User: The target is an acylphosphatase from Hyphomicrobiales: MSDRSVHVVISGVVQGVGYRAWLSQLADAYELGGWVRNRLTGEVEAVLSGPSEVVAEVLRECHKGPRGARVSSVHVQESRHPVTSPFEVLDTN
The starting binder is a nanobody: QVQLVESGGGLVQAGGSLRLSCAASGFEDGPIVAAWYRQAPGKEREWVAAILTSISYTKYADSVKGRFTISRDNAKNTVYLQMNSLKPEDTAVYYCYVINGDYYWGQGTQVTVSA

Predicted structure:
């Protein structure tokens, strides 16, 4: 199975609802590499690296998010810079 | 209300087998991830195994790989941990952990492996 790395921008009501913690828990469960952070403009931004089928499924779940989120879009761009575990929560930027 | 009920723990001799169950209720769509953690006395809780339920993708800690198998029965919303070739070092309280829109811990079930 091939590895995949993606850069993700998640828009909607996605800050202040536990999105970063929720995504971090999913990523840790599968030892995905990458990171997540809030953007000052209101989005959640992430990098997800790992087995392609796991990344694809986590991306599908990102459209739902945690219970309090209302996701309007998930923008995905393929990345050539894989990030190894552990998954990190970064400062707001 | 979401509830996780673990069962299947007990006392077993080294080399023996146990199957742990985690019955999940109160989920509309079921868990996205189910996992088992364990905690021995005086140690930190450690991850043991996980399953990404939609595609049945599994991962294991190196210490249990080849001996433990995580699986699920979607019809019953139940996750299992089959533990074979048990060692005294596997003695711990085993916790079920699930993620859906939130994340939840079970209360734990004791596994004791005697020499």
């Amino acid at each position: 199975m091939s590895d995949r790395s993606v850069h993700v921008v998640i828009s909607g009501v996605v800050q202040g609802v536990g999105y970063r913690a929720w995504l971090s828990q999913l990523a840790d469960a599968y030892e995905l590499g990458g990171w997540v952070r809030n953007r000052l403009t209101g989005e959640v931004e992430a990098v997800l690296s790992g087995p392609s089928e796991v990344v694809a499924e986590v991306l599908r779940e990102c459209h739902k998010g945690p219970r309090g989120a209302r996701v309007s879009s998930v923008h995905v761009q393929e990345s050539r810079h894989p990030v190894t575990s552990p998954f990190e929560v970064l400062d707001t930027n | 209300q979401v509830q996780l009920v673990e069962s299947g723990g007990g006392l077993v001799q080294a080399g023996g087998s146990l199957r742990l169950s985690c019955a999940a209720s109160g989920f509309e769509d079921g868990p996205i991830v189910a996992a088992w953690y364990r905690q021995a006395p005086g140690k930190e809780r450690e991850w043991v195994a996980a399953i990404l339920t939609s595609i049945s993708y599994t991962k294991y800690a190196d210490s249990v790989k080849g001996r433990f198998t995580i699986s699920r029965d979607n019809a019953k919303n139940t996750v299992y941990l089959q533990m074979n070739s048990l060692k005294p070092e596997d003695t711990a309280v085993y916790y079920c952990y699930v993620i859906n829109g939130d994340y939840y811990w079970g209360q734990g079930t004791q596994v004791t492996v005697s020499a």
Which site are we considering?

Reply: A mostly helical surface of the target, including Trp22, Gln25, Leu26, Tyr30, Val54 and Glu57, beside a loop bearing Arg67. Numbering is sequential along each chain, not by an antibody scheme. All structures and binding outcomes here are computed, not measured.

User: The starting nanobody has no reliable pose, so its contacts are unknown. Tell me what p.Ile99Tyr, in CDR3, does to predicted affinity.

Reply: Lowers it. The larger, aromatic residue yields no reliable pose either, so contacts cannot explain the drop.

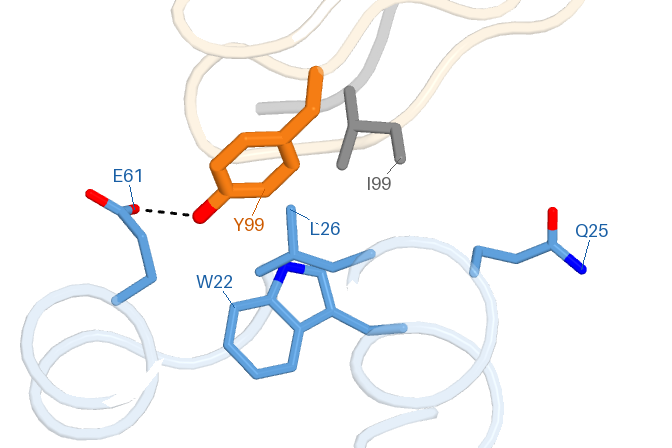
The binder's p.Ile99Tyr (old side chain gray, new orange) is shown with target Trp22, Gln25, Leu26 and Glu61 (blue). Only one of the repeated predictions is pictured each time, with dashes for its possible hydrogen bonds; the discussion ignores those that don't recur across predictions.

User: If p.Ser54Tyr were made in CDR2, would the model expect a looser grip?

Reply: Yes, looser. Placement stays uncertain, leaving the cause open.

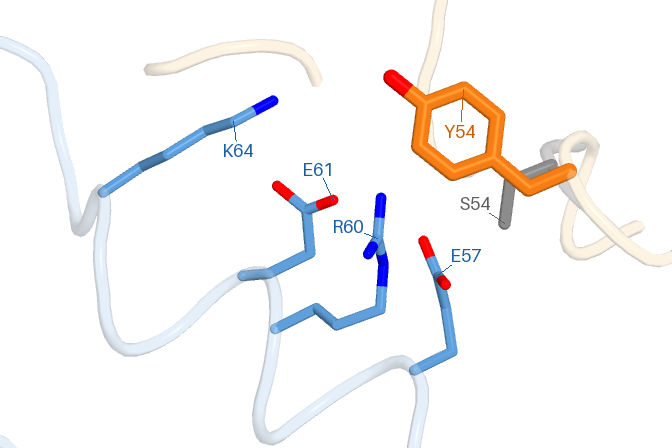
Here p.Ser54Tyr appears with target Glu57, Arg60, Glu61 and Lys64.

User: Statement: p.Ala50Val, also in CDR2, would impair recognition. True?

Reply: True, as predicted. Valine adds bulk, but there is no dependable pose to show whether that matters.

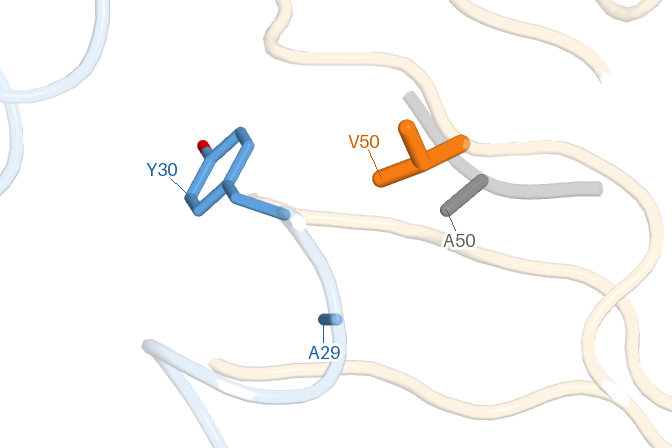
This view shows p.Ala50Val with target Ala29 and Tyr30.

User: Should I prioritize p.Tyr103Trp, in CDR3?

Reply: Yes; predicted binding rises, making this the current lead. A credible pose emerges, with binder Trp103 against target Ala21, Trp22 and Gln25. The broader indole ring probably covers this helix surface better.

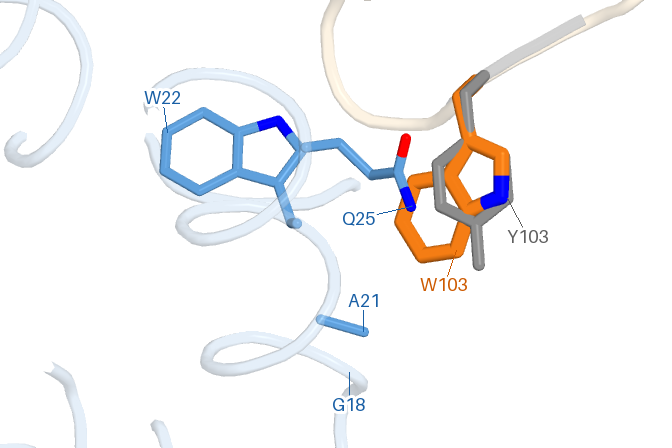
The p.Tyr103Trp close-up includes target Gly18, Ala21, Trp22 and Gln25.

User: In that lead, binder Tyr97 of CDR3 hydrogen-bonds to target Gln25. What does p.Tyr97Phe do to affinity?

Reply: Lowers it, in the model, and the pose becomes uncertain. Phenylalanine lacks only the hydroxyl, suggesting that this hydrogen bond helps seat the binder.

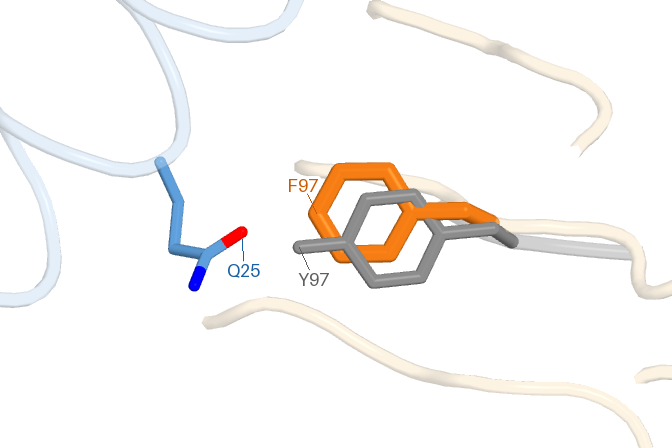
Here p.Tyr97Phe appears with target Gln25.

User: Binder Ile99 rests against target Gln25 and Leu26. Would p.Ile99Val loosen the grip?

Reply: No, the predicted grip tightens, and this becomes the current lead. Valine keeps both contacts. Binder Tyr57 now reaches target Met1, and binder Tyr97 reaches target Ala29. Binder Ile51 loses a backbone hydrogen bond to target Tyr30, and binder Asp102 its salt bridge to target Arg67. Having one carbon fewer may let the surfaces settle together more comfortably.

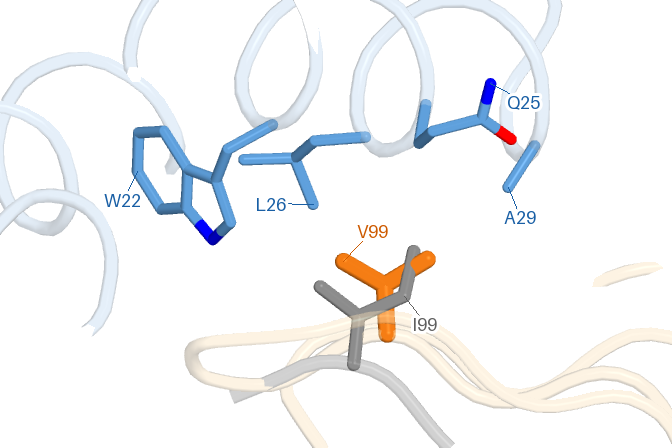
This view shows p.Ile99Val with target Trp22, Gln25, Leu26 and Ala29.

User: Binder Tyr57, in CDR2, touches target Met1, Tyr30, Pro51, Glu53 and Val54, with a backbone hydrogen bond to that Tyr30. Statement: p.Tyr57Ala would impair recognition. True?

Reply: Not true; predicted recognition improves, and the substitution is kept. Alanine only grazes target Tyr30 and Val54, but binder Ile55 now meets target Glu57, and binder Asp102 regains target Arg67. Despite its contacts, the ring may have held neighboring residues away from better positions.

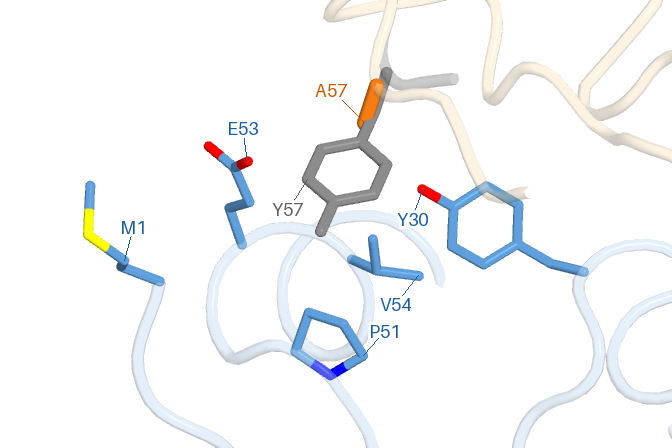
The p.Tyr57Ala close-up includes target Met1, Tyr30, Pro51, Glu53 and Val54.

User: Binder Ala50 lies against target Tyr30. Should I prioritize p.Ala50Trp?

Reply: No; predicted binding falls sharply, and no reliable pose remains. Since valine also fared worse, this position probably has room for little beyond a methyl group.

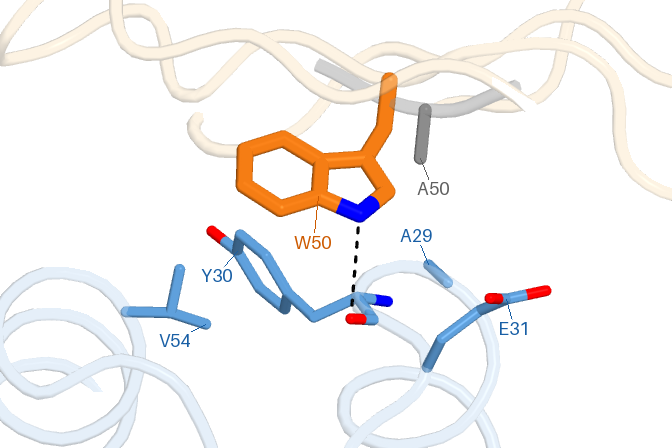
Here p.Ala50Trp appears with target Ala29, Tyr30, Glu31 and Val54.

User: Binder Val99 contacts target Gln25 and Leu26. Tell me what p.Val99Trp does to affinity.

Reply: Lowers it greatly, by prediction, leaving the placement unresolved. A position that prefers valine to isoleucine is probably too cramped for an indole.

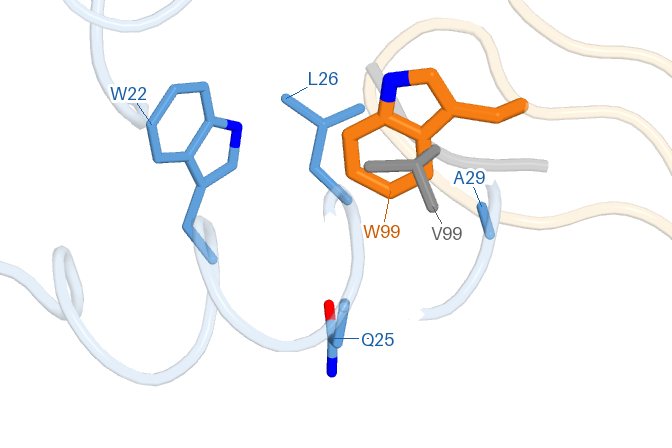
This view shows p.Val99Trp with target Trp22, Gln25, Leu26 and Ala29.

User: Binder Gly101, in CDR3, shares a backbone-to-backbone hydrogen bond with target Arg67. Would the p.Gly101Glu variant lose grip?

Reply: No, its modelled grip tightens, and it takes over as the current lead. Glutamate lies along target Lys64, Pro66 and Arg67, forming a salt bridge with the lysine. An acidic side chain plausibly suits this basic patch.

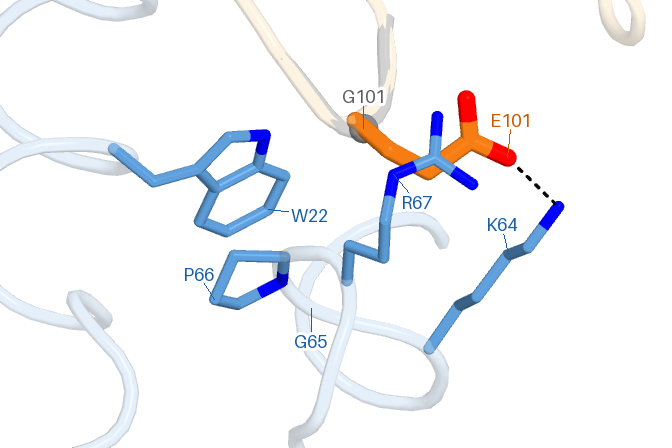
The p.Gly101Glu close-up includes target Trp22, Lys64, Gly65, Pro66 and Arg67.

User: Binder Asn100, next door, makes a backbone hydrogen bond to target Trp22. Statement: p.Asn100Ser would impair recognition. True?

Reply: True, it is predicted to suffer. Serine keeps that bond, while binder Glu101 leaves target Lys64 and pairs with Arg67. Asparagine may help shape the loop, but exchanging one salt bridge for another does not clearly explain the decline.

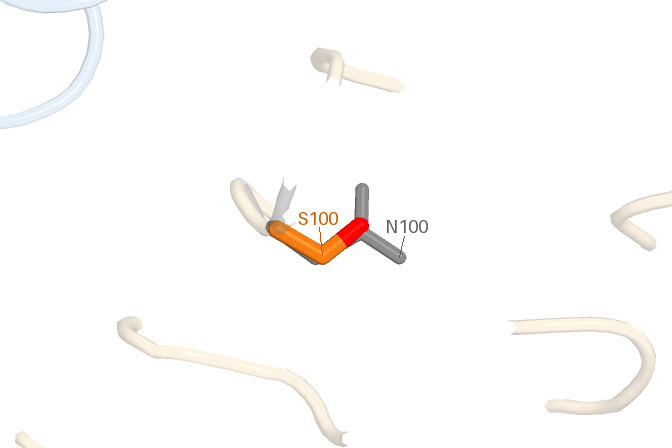
The p.Asn100Ser substitution is shown with no target residue near enough to draw.

User: Binder Ser56, in CDR2, has no persistent target contact. Should I prioritize p.Ser56Gly?

Reply: No particular reason; predicted binding is about the same, so the lead stands. Glycine makes no lasting contact either. Target Tyr30 gains binder Val33 but loses binder Leu52 and a backbone hydrogen bond from binder Ala57, while binder Glu101 gains a salt bridge to target Arg67. These shifts may cancel out.

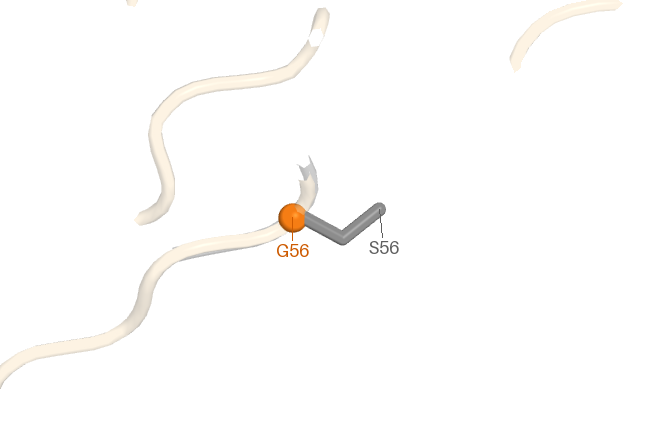
The p.Ser56Gly substitution is shown with no target residue within drawing range.

User: The lead's Glu101 touches target Lys64, Pro66 and Arg67, pairing with the lysine. What does p.Glu101Leu do to affinity?

Reply: Lowers it, the model says. Leucine touches target Arg67 and hydrogen-bonds to it backbone to backbone, but cannot form a salt bridge. Bulk apparently does not replace charge here.

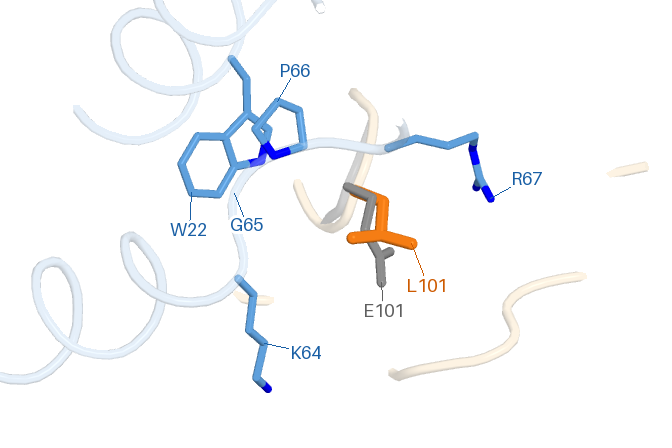
Here p.Glu101Leu appears with target Trp22, Lys64, Gly65, Pro66 and Arg67.

User: Binder Leu52, in CDR2, sits against target Tyr30, Val54 and Glu57. If p.Leu52Ile were made, would the grip loosen?

Reply: No, it is expected to tighten, and this is now the current lead. Isoleucine keeps the same partners. Target Tyr30 gains contact with binder Val33 and a hydrogen bond from binder Lys59 to its backbone, while losing the one from binder Ala57. Binder Ile55 also reaches target Val54. Branching nearer the backbone may fit this largely hydrophobic patch better.

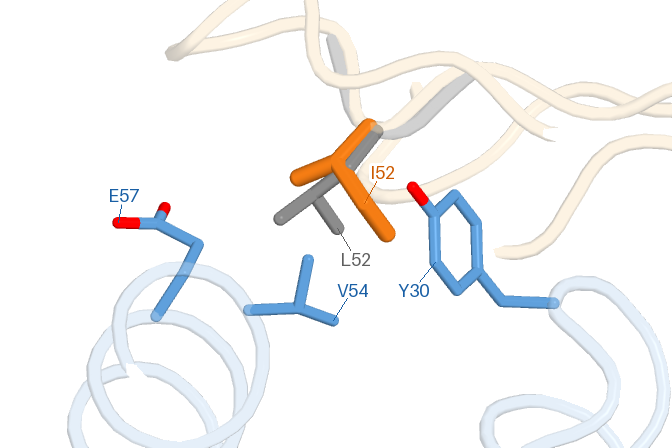
This view shows p.Leu52Ile with target Tyr30, Val54 and Glu57.

User: Binder Ile55 now touches target Glu53 and Val54. Statement: p.Ile55Phe would impair recognition. True?

Reply: True, and severely in the prediction, with no trustworthy pose left. The larger, flat ring may not fit where the branched chain does.

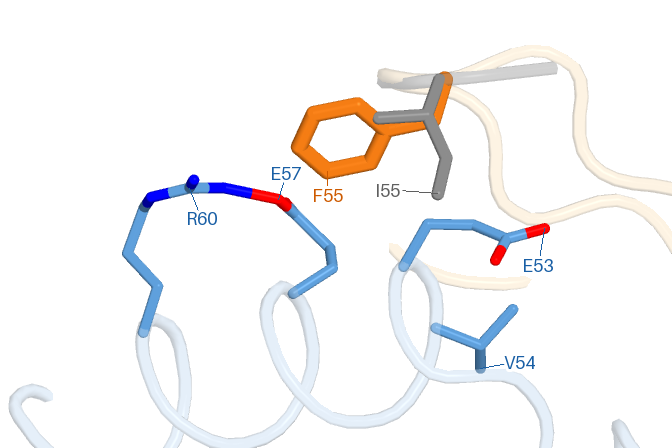
The p.Ile55Phe variant is overlaid on the earlier design's pose, with target Glu53, Val54, Glu57 and Arg60.

User: In this lead, binder Glu101 touches target Pro66 and holds Arg67 through both a salt bridge and a backbone hydrogen bond. Should I prioritize the reversion p.Glu101Gly?

Reply: No; predicted binding falls steeply, and the pose is no longer dependable. Losing the charge and adding flexibility probably both hurt, although earlier leads held a pose with glycine, so the size of the drop is not fully explained.

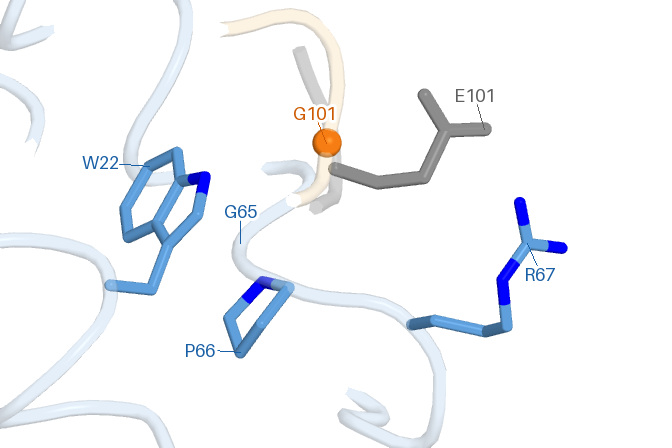
The p.Glu101Gly variant is overlaid on the earlier design's pose, with target Trp22, Gly65, Pro66 and Arg67.

User: Binder Val99 still sits on target Gln25 and Leu26. Tell me what p.Val99His does to affinity.

Reply: Lowers it drastically, as modelled, with no settled pose. Histidine is larger and more polar than valine. Together with tyrosine and tryptophan, it suggests that rings fit poorly here.

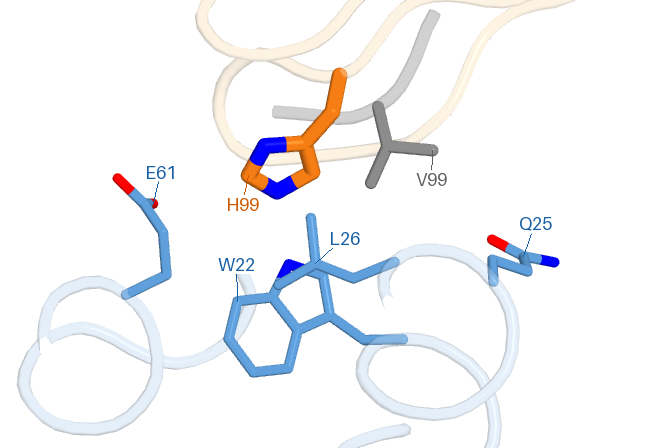
The p.Val99His close-up includes target Trp22, Gln25, Leu26 and Glu61.

User: Which design comes out best, and what does this target want?

Reply: The best carries p.Leu52Ile + p.Tyr57Ala + p.Ile99Val + p.Gly101Glu + p.Tyr103Trp. It is predicted to bind far better than the start, with a confidently modelled interface.

Its sequence is: QVQLVESGGGLVQAGGSLRLSCAASGFEDGPIVAAWYRQAPGKEREWVAAIITSISATKYADSVKGRFTISRDNAKNTVYLQMNSLKPEDTAVYYCYVVNEDWYWGQGTQVTVSA

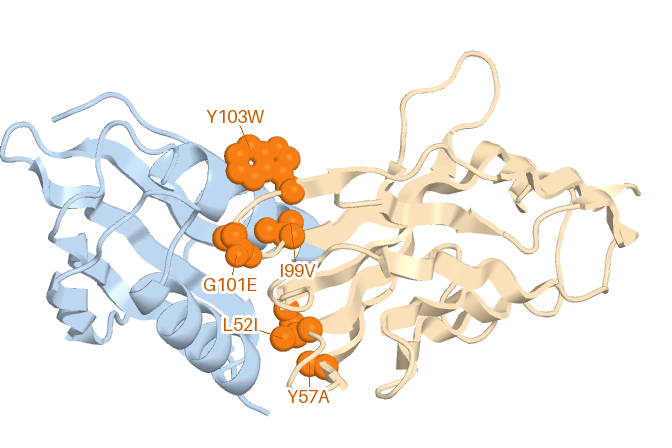
The whole final complex shows the target in pale blue and the binder in pale orange, with side chains that differ from the start as orange spheres.

Along the target helix bearing Trp22, Gln25 and Leu26, the predictions favor a broad aromatic at binder 103 (Trp), a hydroxyl-bearing ring at 97 (Tyr) and a compact hydrophobe at 99 (Val). Near target Lys64 and Arg67, they favor an acidic residue at binder 101, flanked by Asn100 and the salt-bridging Asp102. Around target Tyr30 and Val54, they favor isoleucine at binder 52 and 55 and alanine at 50 and 57.

They argue against rings at binder 55, 57 and 99, extra bulk at 50, serine at 100, and removing the hydroxyl at 97 or the charge at 101.